# An antibody Fv against a bacterial plasmid stabilization system protein

The target was a bacterial plasmid stabilization system protein: MYKIEVTKAFQEDIGRLDRKVARLVLDKAEWIAEHPEAARFPLRHMPEDLRGLHKYRAGDYRMFFWIAHERQHMVLYRVLHRSEAYRQLGL

The starting Fv, numbered sequentially along each chain, was: VH: EVQLVESGGGLVQPGGSLRLSCAASGFTFSLSEMHWVRQAPGKGLEWVAYIDVFRGDTSYADSVKGRFTISADTSKNTAYLQMNSLRAEDTAVYYCARLELFYDGDDIDSVDIVIAYWGQGTLVTVSS VL: DIQMTQSPSSLSASVGDRVTITCRASQSIDDDLAWYQQKPGKAPKLLIYSASTLHSGVPSRFSGSRSGTDFTLTISSLQPEDFATYYCQQYYSTPLTFGQGTKVEIK

The predicted pose of the binder on its target:
């Protein structure tokens, strides 16, 4: 199982979610950390500072994260509503 | 395998204090939500409190608000229940408990957050 | 706060009997109801969640149903290991609340 690192932005994002959404996001994060090979296709056409970013679906929200295989870490970056995610990431 | 081991129970006088510990293993404690549930001798179950270990949110039963504090230490994979101003009616076996999440895919409406894992309990007796 | 009124408080039954336990919520809780089994000196064990869904490993003789705010646990053919106290519990909102319990005893 990969170790989970969390950004300040993720902590702020998840703190604003309803309890059920937050629980689902955290359960999916734990599952991905147990199965890091499942994160196969990073988002395309990302700027340099977001290169390699993955997303995972949790209801109307999207969990954004990196997989650092060399360190066996998963980095939780943001959790954003699908209607705002593109704009909030500066895309 | 999920394991929850309570400790810290004992005999205490009314007005006293006691801290219960719940040592956890077999899951990612830092992402978890931990609960305390108590059972007075010969009586039913009463929910006491929970903590979202990741977000830090807490909630308490009215019967313990202002007297009990739930907390967690992720470096020790341990949840705590600090009990102050103890009363005779706080006499109970105290269980720590962990939820399990049940859901279909990414459907928020299908999410059930259910207490599914329980420790063995620790007895707190409040008596003169 | 949501009150859970459970009945009966106790019942006596024989092996093979059909047993029915009811639980009523003081307000709508959707299907956010669980049933637990507890044997003396042991922690509760989850039987049913979402009113009617069996938890993994629970025998099919256990079933749950809902009609409005009335919830029912049924044991279709009671076995020796089923003599225990049963609790309903709502998880719709905090504070989480349990019914008073139903003790199922050997007749």
């Amino acid at each position: 199982m990969y170790k989970i690192e969390v950004t300040k932005a993720f902590q702020e994002d998840i703190g604003r979610l309803d309890r059920k959404v937050a629980r689902l996001v955290l359960d999916k994060a734990e599952w991905i950390a147990e199965h890091p090979e499942a994160a196969r296709f990073p988002l395309r056409h990302m700027p340099e500072d977001l290169r390699g970013l993955h997303k995972y679906r949790a209801g109307d929200y999207r969990m954004f994260f990196w997989i650092a295989h060399e360190r066996q870490h998963m980095v939780l970056y943001r959790v954003l509503h699908r209607s705002e995610a593109y704009r909030q990431l500066g895309l | 395998e999920v394991q929850l081991v309570e400790s810290g129970g004992g005999l205490v006088q009314p007005g006293g204090s006691l801290r219960l510990s719940c040592a956890a293993s077999g899951f990612t404690f830092s992402l978890s939500e931990m609960h305390w549930v108590r059972q007075a001798p010969g009586k039913g179950l009463e929910w006491v409190a929970y903590i979202d270990v990741f977000r830090g949110d807490t909630s308490y039963a009215d019967s313990v608000k202002g007297r009990f504090t739930i907390s967690a230490d992720t470096s020790k994979n341990t949840a705590y229940l600090q009990m102050n101003s103890l009363r005779a009616e706080d006499t109970a076996v105290y269980y720590c408990a962990r939820l399990e999440l049940f859901y279909d895919g990414d459907d928020i409406d299908s999410v059930d957050i259910v207490i599914a894992y329980w420790g063995q309990g620790t007895l707190v007796t409040v008596s003169s | 706060d949501i009150q859970m009124t459970q009945s009966p408080s106790s019942l006596s039954a024989s092996v093979g009997d059909r047993v029915t336990i009811t639980c009523r919520a003081s307000q709508s809780i959707d299907d956010d109801l669980a049933w637990y089994q507890q044997k003396p000196g042991k922690a509760p064990k989850l039987l049913i969640y979402s009113a009617s869904t069996l938890h993994s490993g629970v025998p099919s003789r256990f079933s749950g149903s809902r009609s409005g705010t009335d919830f029912t646990l049924t044991i279709s053919s009671l076995q020796p290991e089923d003599f225990a106290t049963y609790y309903c519990q709502q998880y719709y909102s905090t504070p989480l609340t349990f019914g008073q319990g139903t003790k199922v005893e050997i007749k």

All structures and effects on binding were computed, and none was tested by experiment.

## The CDR-H2 contacts and the loops around them

The first round combined VH F54R/Y103W/G105A. On the target, VH Phe54 lay against Val6, Phe10, Ile14 and Leu26, VH Tyr103 touched Leu24 and hydrogen-bonded to Asp27, and VH Gly105 grazed Lys28. The set was predicted to be very harmful, and no reliable complex emerged. Placing a charge in a hydrophobic patch was one plausible cause.

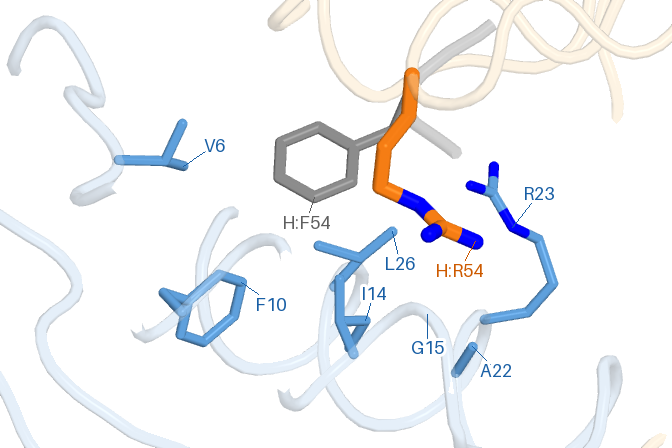
VH F54R is shown with the old side chain gray, the new one orange and target residues, including Val6, Phe10, Ile14 and Leu26, blue. Here and below, any dashes link polar atoms that lie close in one sampled model; the text follows the consensus of the predictions, so the two can differ.

VH F54V/V111L changed the same phenylalanine and a valine that met target Lys20 through packing and a backbone hydrogen bond. This variant was expected to be a stronger binder and became the parent. VH Val54 retained target Ile14 and Leu26 and gained a backbone hydrogen bond to Gln11, while VH Leu111 kept only the packing. VH Leu31 left target Glu30 and reached Leu26 and Leu76, suggesting that the loops settled differently without the aromatic ring.

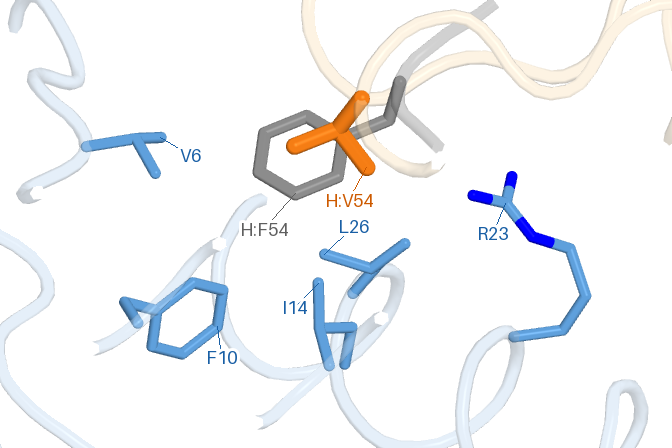
VH F54V is shown beside target Val6, Phe10, Ile14 and Leu26.

Next came VH R55N/L99W/L101E. VH Arg55 hydrogen-bonded to the backbone of target Ile14 and Leu17, VH Leu99 brushed target Arg19 and Arg23, and VH Leu101 rested on target Arg23 and Asp27. A much weaker binder was expected, and its pose was uncertain. Asparagine was probably too short to replace those bonds, and glutamate may have repelled target Asp27.

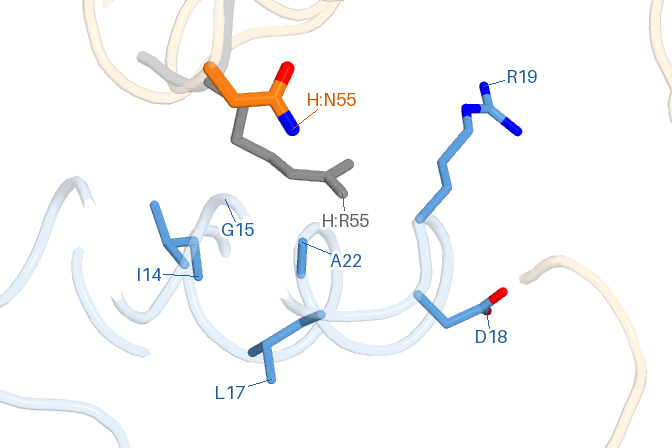
VH R55N is overlaid on the parent's pose near target Ile14, Leu17 and Ala22.

In VH L31M/Y103Q, the replaced leucine had touched target Ile4, Leu26 and Leu76, and the tyrosine target Leu24 and Asp27. The pair was predicted to be strongly harmful. The variant could not be placed reliably, but its more flexible side chains may have fitted these surfaces poorly.

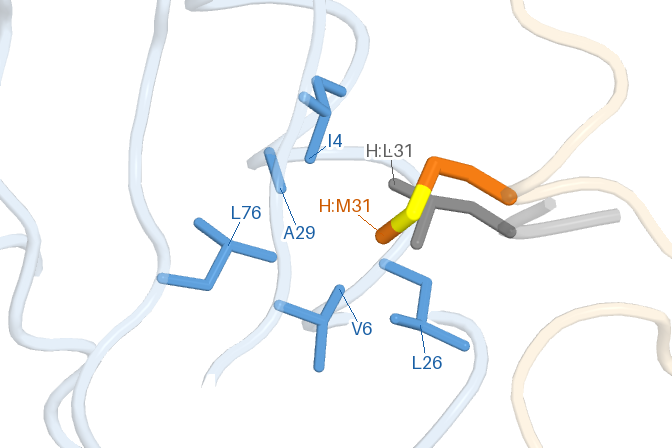
VH L31M appears among target Ile4, Leu26 and Leu76.

## The target's arginines

VH S32Y/E33W/R55V replaced a serine that grazed target Arg23, a glutamate salt-bridged to target Arg19 and Arg23, and the backbone-binding arginine. The result was expected to be a far weaker binder and lacked a dependable pose. Neither tryptophan nor valine could reproduce the charged side chain it replaced, which likely contributed.

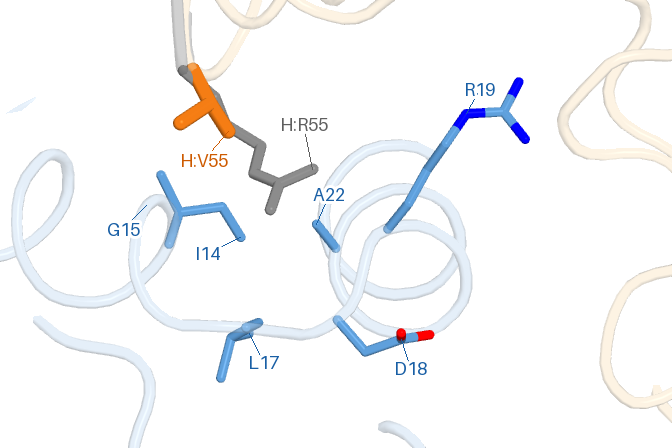
VH R55V is overlaid on the parent's pose beside target Ile14, Leu17 and Ala22.

The following round tried VH S32E/Y103R/D106S. The serine bordered target Arg23, the tyrosine bonded to target Asp27, and VH Asp106 lay along target Arg57, Ala58 and Gly59, forming a salt bridge with the arginine. Together the substitutions were predicted to be very harmful. Although the new charges looked complementary to their neighbours, no credible complex formed, perhaps because the ring and the existing salt bridge were gone.

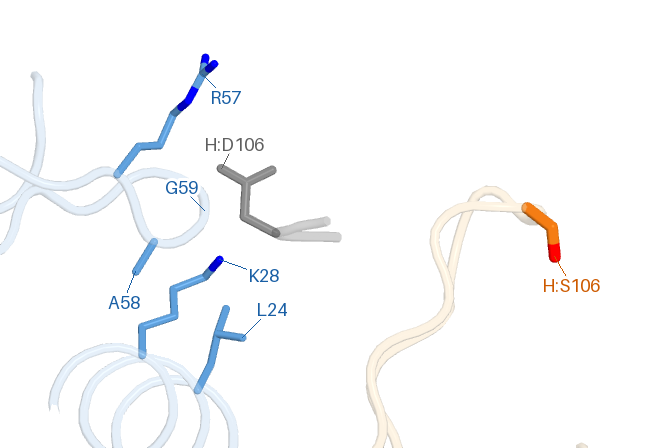
VH D106S is overlaid on the parent's pose near target Arg57, Ala58 and Gly59.

## The hydrophobic patch and the rim

VH V54L/E100K/D109E altered the valine on target Ile14 and Leu26, along with two residues that made no lasting target contact. Predicted to be helpful, all three were carried forward. VH Leu54 added target Val6 and Phe10 while keeping the backbone bond to Gln11. Its longer side chain probably filled the patch better, though the other substitutions may have contributed.

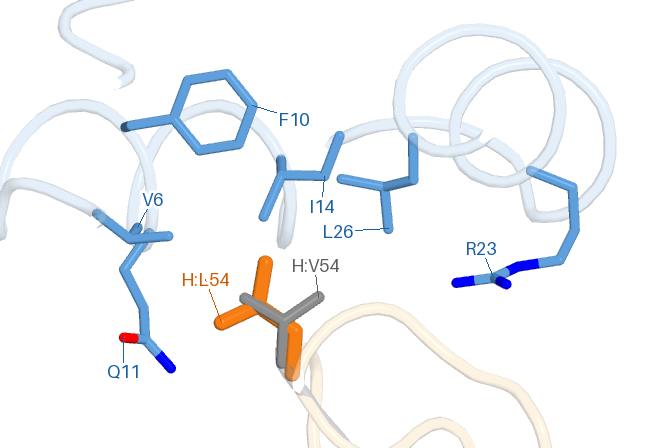
VH V54L is shown with target Val6, Phe10, Gln11, Ile14 and Leu26.

VH D57F/D112Q and VL T94F changed three residues that had no persistent contact with the target. The variant was expected to be a stronger binder and took over as parent. VL Phe94 lay against target Arg19, and VH Phe57 skimmed target Gly15. VH Thr28 lost a hydrogen bond to target Glu30, and VH Leu54 left target Phe10. Aromatic rings pack well against arginine, so that new contact may have helped offset the losses.

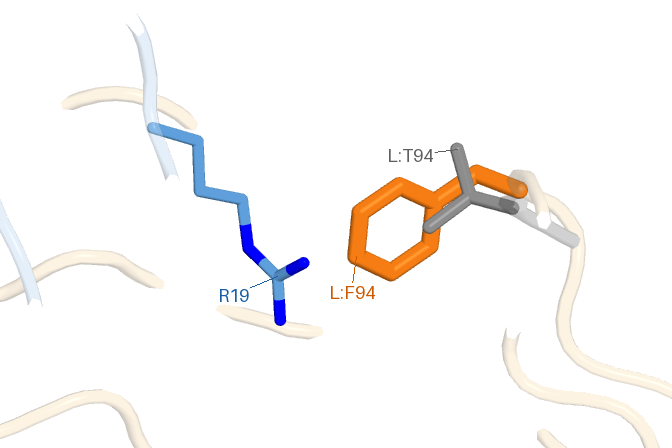
VL T94F is shown next to target Arg19.

## The polar contacts of CDR-H1 and CDR-H3

VH E33W/D106T removed the carboxylates paired with target Arg19 and Arg57, respectively. The change was predicted to be severely harmful. VH Trp33 still touched target Arg19, but VH Thr106 made no stable contact. VH Tyr103 also lost target Asp27, and VH Gly105 its backbone bond to target Lys28. The salt bridges may therefore have helped position the surrounding contacts.

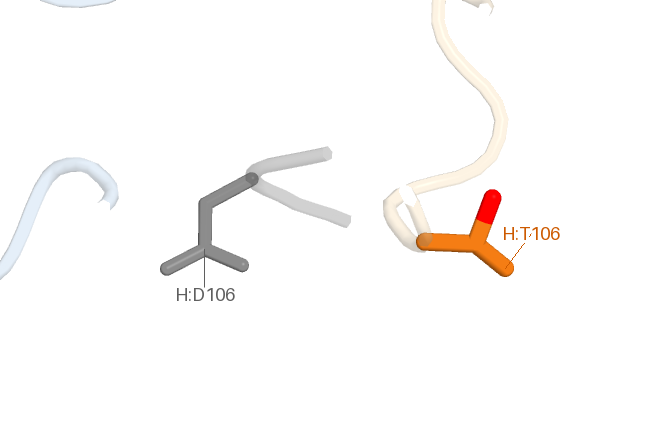
VH D106T is shown with the parent overlaid on the variant's pose and no target residue close enough to draw.

With VH S32H/E33Y/R98N, the serine beside target Arg23 changed along with the salt-bridge partners of target Arg19 and Glu30. A far weaker binder was expected. No trustworthy pose was found, but removing two charge pairs at once was a likely cause.

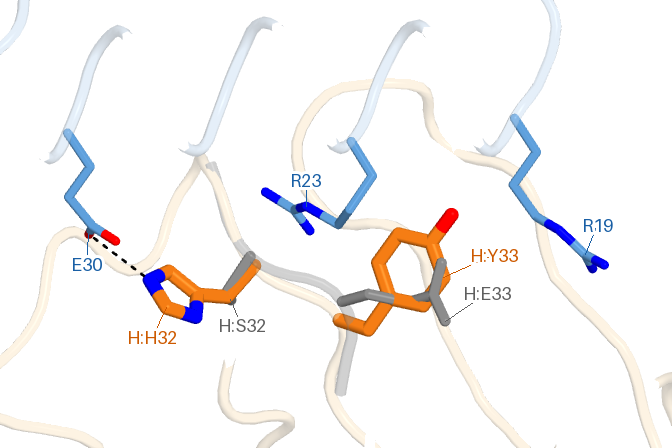
VH S32H/E33Y is shown near target Arg19, Arg23 and Glu30.

VH L31R/Y103L/G105E replaced the leucine on target Ile4 and Leu26, the tyrosine bonded to target Asp27 and the glycine bonded to target Lys28. This set was also predicted to be very harmful, and the binding mode was unresolved. Arginine presumably suited the nonpolar site badly, and leucine could not supply the tyrosine's hydrogen bond.

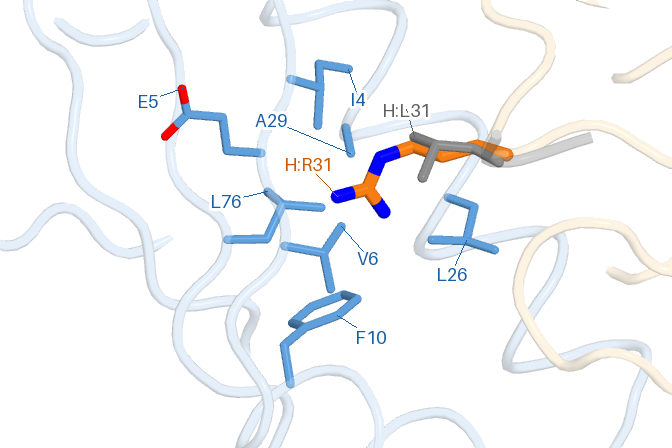
VH L31R is overlaid on the parent's pose among target Ile4, Val6, Leu26 and Leu76.

## The surface around target Ile4 and Asp27

VH T28I/Y103H exchanged a threonine touching target Ile4 and Glu30 and the tyrosine on target Leu24 and Asp27. The pair was predicted to be harmless but offered no clear gain, so the parent stayed. VH Ile28 added target Met1, while VH Leu54 lost target Ile14 and VH Gly105 its bond to target Lys28. VH His103 still touched target Leu24 and hydrogen-bonded to Asp27, suggesting that a suitably sized polar ring could serve there.

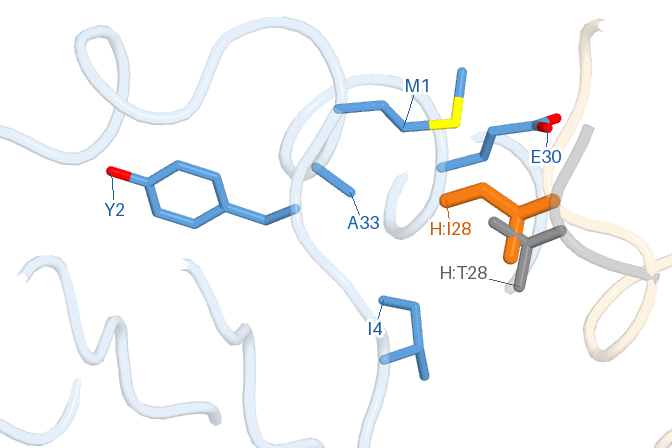
VH T28I appears beside target Met1, Ile4 and Glu30.

Three leucines changed in VH L31N/L54I/L101I. On the target, the first had touched Ile4 and Leu26, the second Val6, Gln11, Ile14 and Leu26, and the third Arg23 and Asp27. The variant was expected to be a much weaker binder, with no well-defined pose. Asparagine's polarity or isoleucine's branching near the backbone could have disturbed the packing.

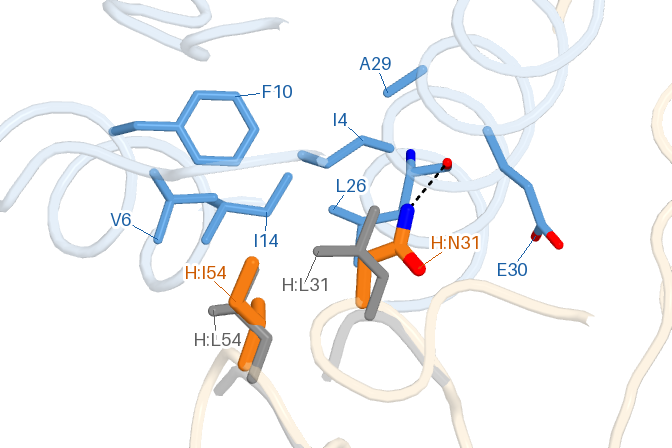
VH L31N/L54I is shown against target Ile4, Val6, Ile14 and Leu26.

## The edges of the interface

VH F27Y/L111K altered a phenylalanine that grazed target Glu30 and a leucine that lay against target Lys20 and made a backbone bond to it. The substitutions were predicted to be harmful. VH Tyr27 remained marginal, and VH Lys111 touched target Lys20 and Leu24 without that bond. VH Gly105 and Asp106 also lost contacts, possibly because repulsion between the lysines shifted CDR-H3.

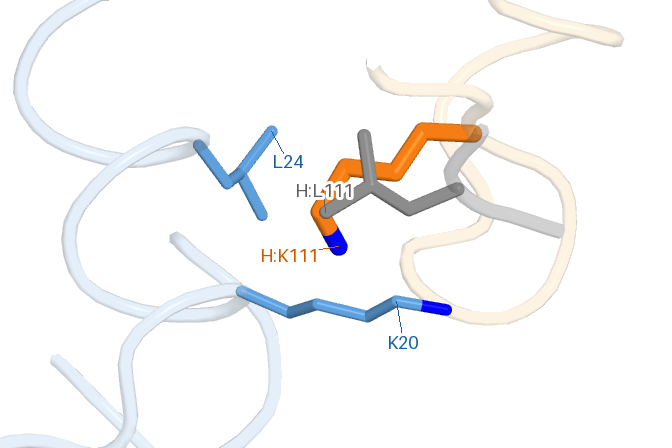
VH L111K is shown beside target Lys20 and Leu24.

VH G105N and VL H55L changed the glycine whose backbone bonded to target Lys28 and a histidine with no regular target contact. They were predicted to be harmless, with no advantage, and were not kept. VH Asn105 only brushed target Lys28 and VL Leu55 stayed uninvolved, so that bond appeared dispensable.

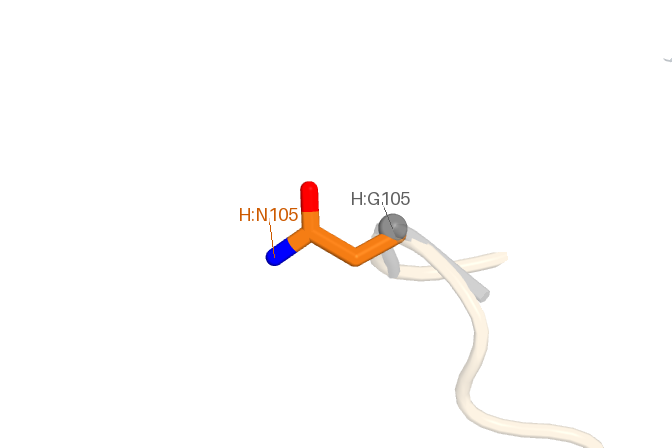
VH G105N is shown with no target residue near enough to draw.

## The interface as a whole

The best design came from the eighth round and carried VH F54L/D57F/E100K/D109E/V111L/D112Q and VL T94F. It was expected to be a far stronger binder than the starting Fv, and its interface was modelled with confidence.

Its sequence was: VH: EVQLVESGGGLVQPGGSLRLSCAASGFTFSLSEMHWVRQAPGKGLEWVAYIDVLRGFTSYADSVKGRFTISADTSKNTAYLQMNSLRAEDTAVYYCARLKLFYDGDDIESLQIVIAYWGQGTLVTVSS VL: DIQMTQSPSSLSASVGDRVTITCRASQSIDDDLAWYQQKPGKAPKLLIYSASTLHSGVPSRFSGSRSGTDFTLTISSLQPEDFATYYCQQYYSFPLTFGQGTKVEIK

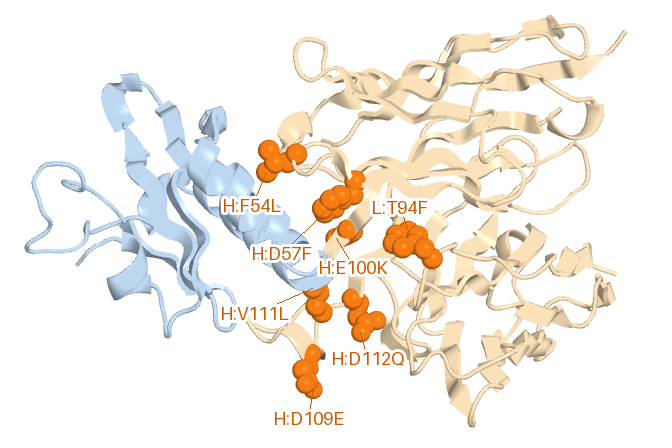
The final complex is shown with the target pale blue, the binder pale orange and side chains that differ from the start as orange spheres.

The predictions favored nonpolar side chains, with leucine at VH 31 and 54, on the target patch formed by Ile4, Val6, Ile14 and Leu26. Around it they favored keeping complementary charges: VH Glu33, Asp52 and Asp106 against target Arg19, Arg23 and Arg57, and VH Arg98 against target Glu30. VH Arg55 supplied hydrogen bonds to the target backbone, and tyrosine or histidine at VH 103 supplied one to target Asp27. VH Leu101, Ile108, Leu111 and Ile113, together with the ring of VL Phe94, covered the target helix from Arg19 to Asp27.

The models disfavored variants that put charged or polar side chains on the hydrophobic patch, removed salt bridges, or set like charges beside target Lys20 or Asp27. Because every round combined substitutions, these preferences for individual positions remained inferences.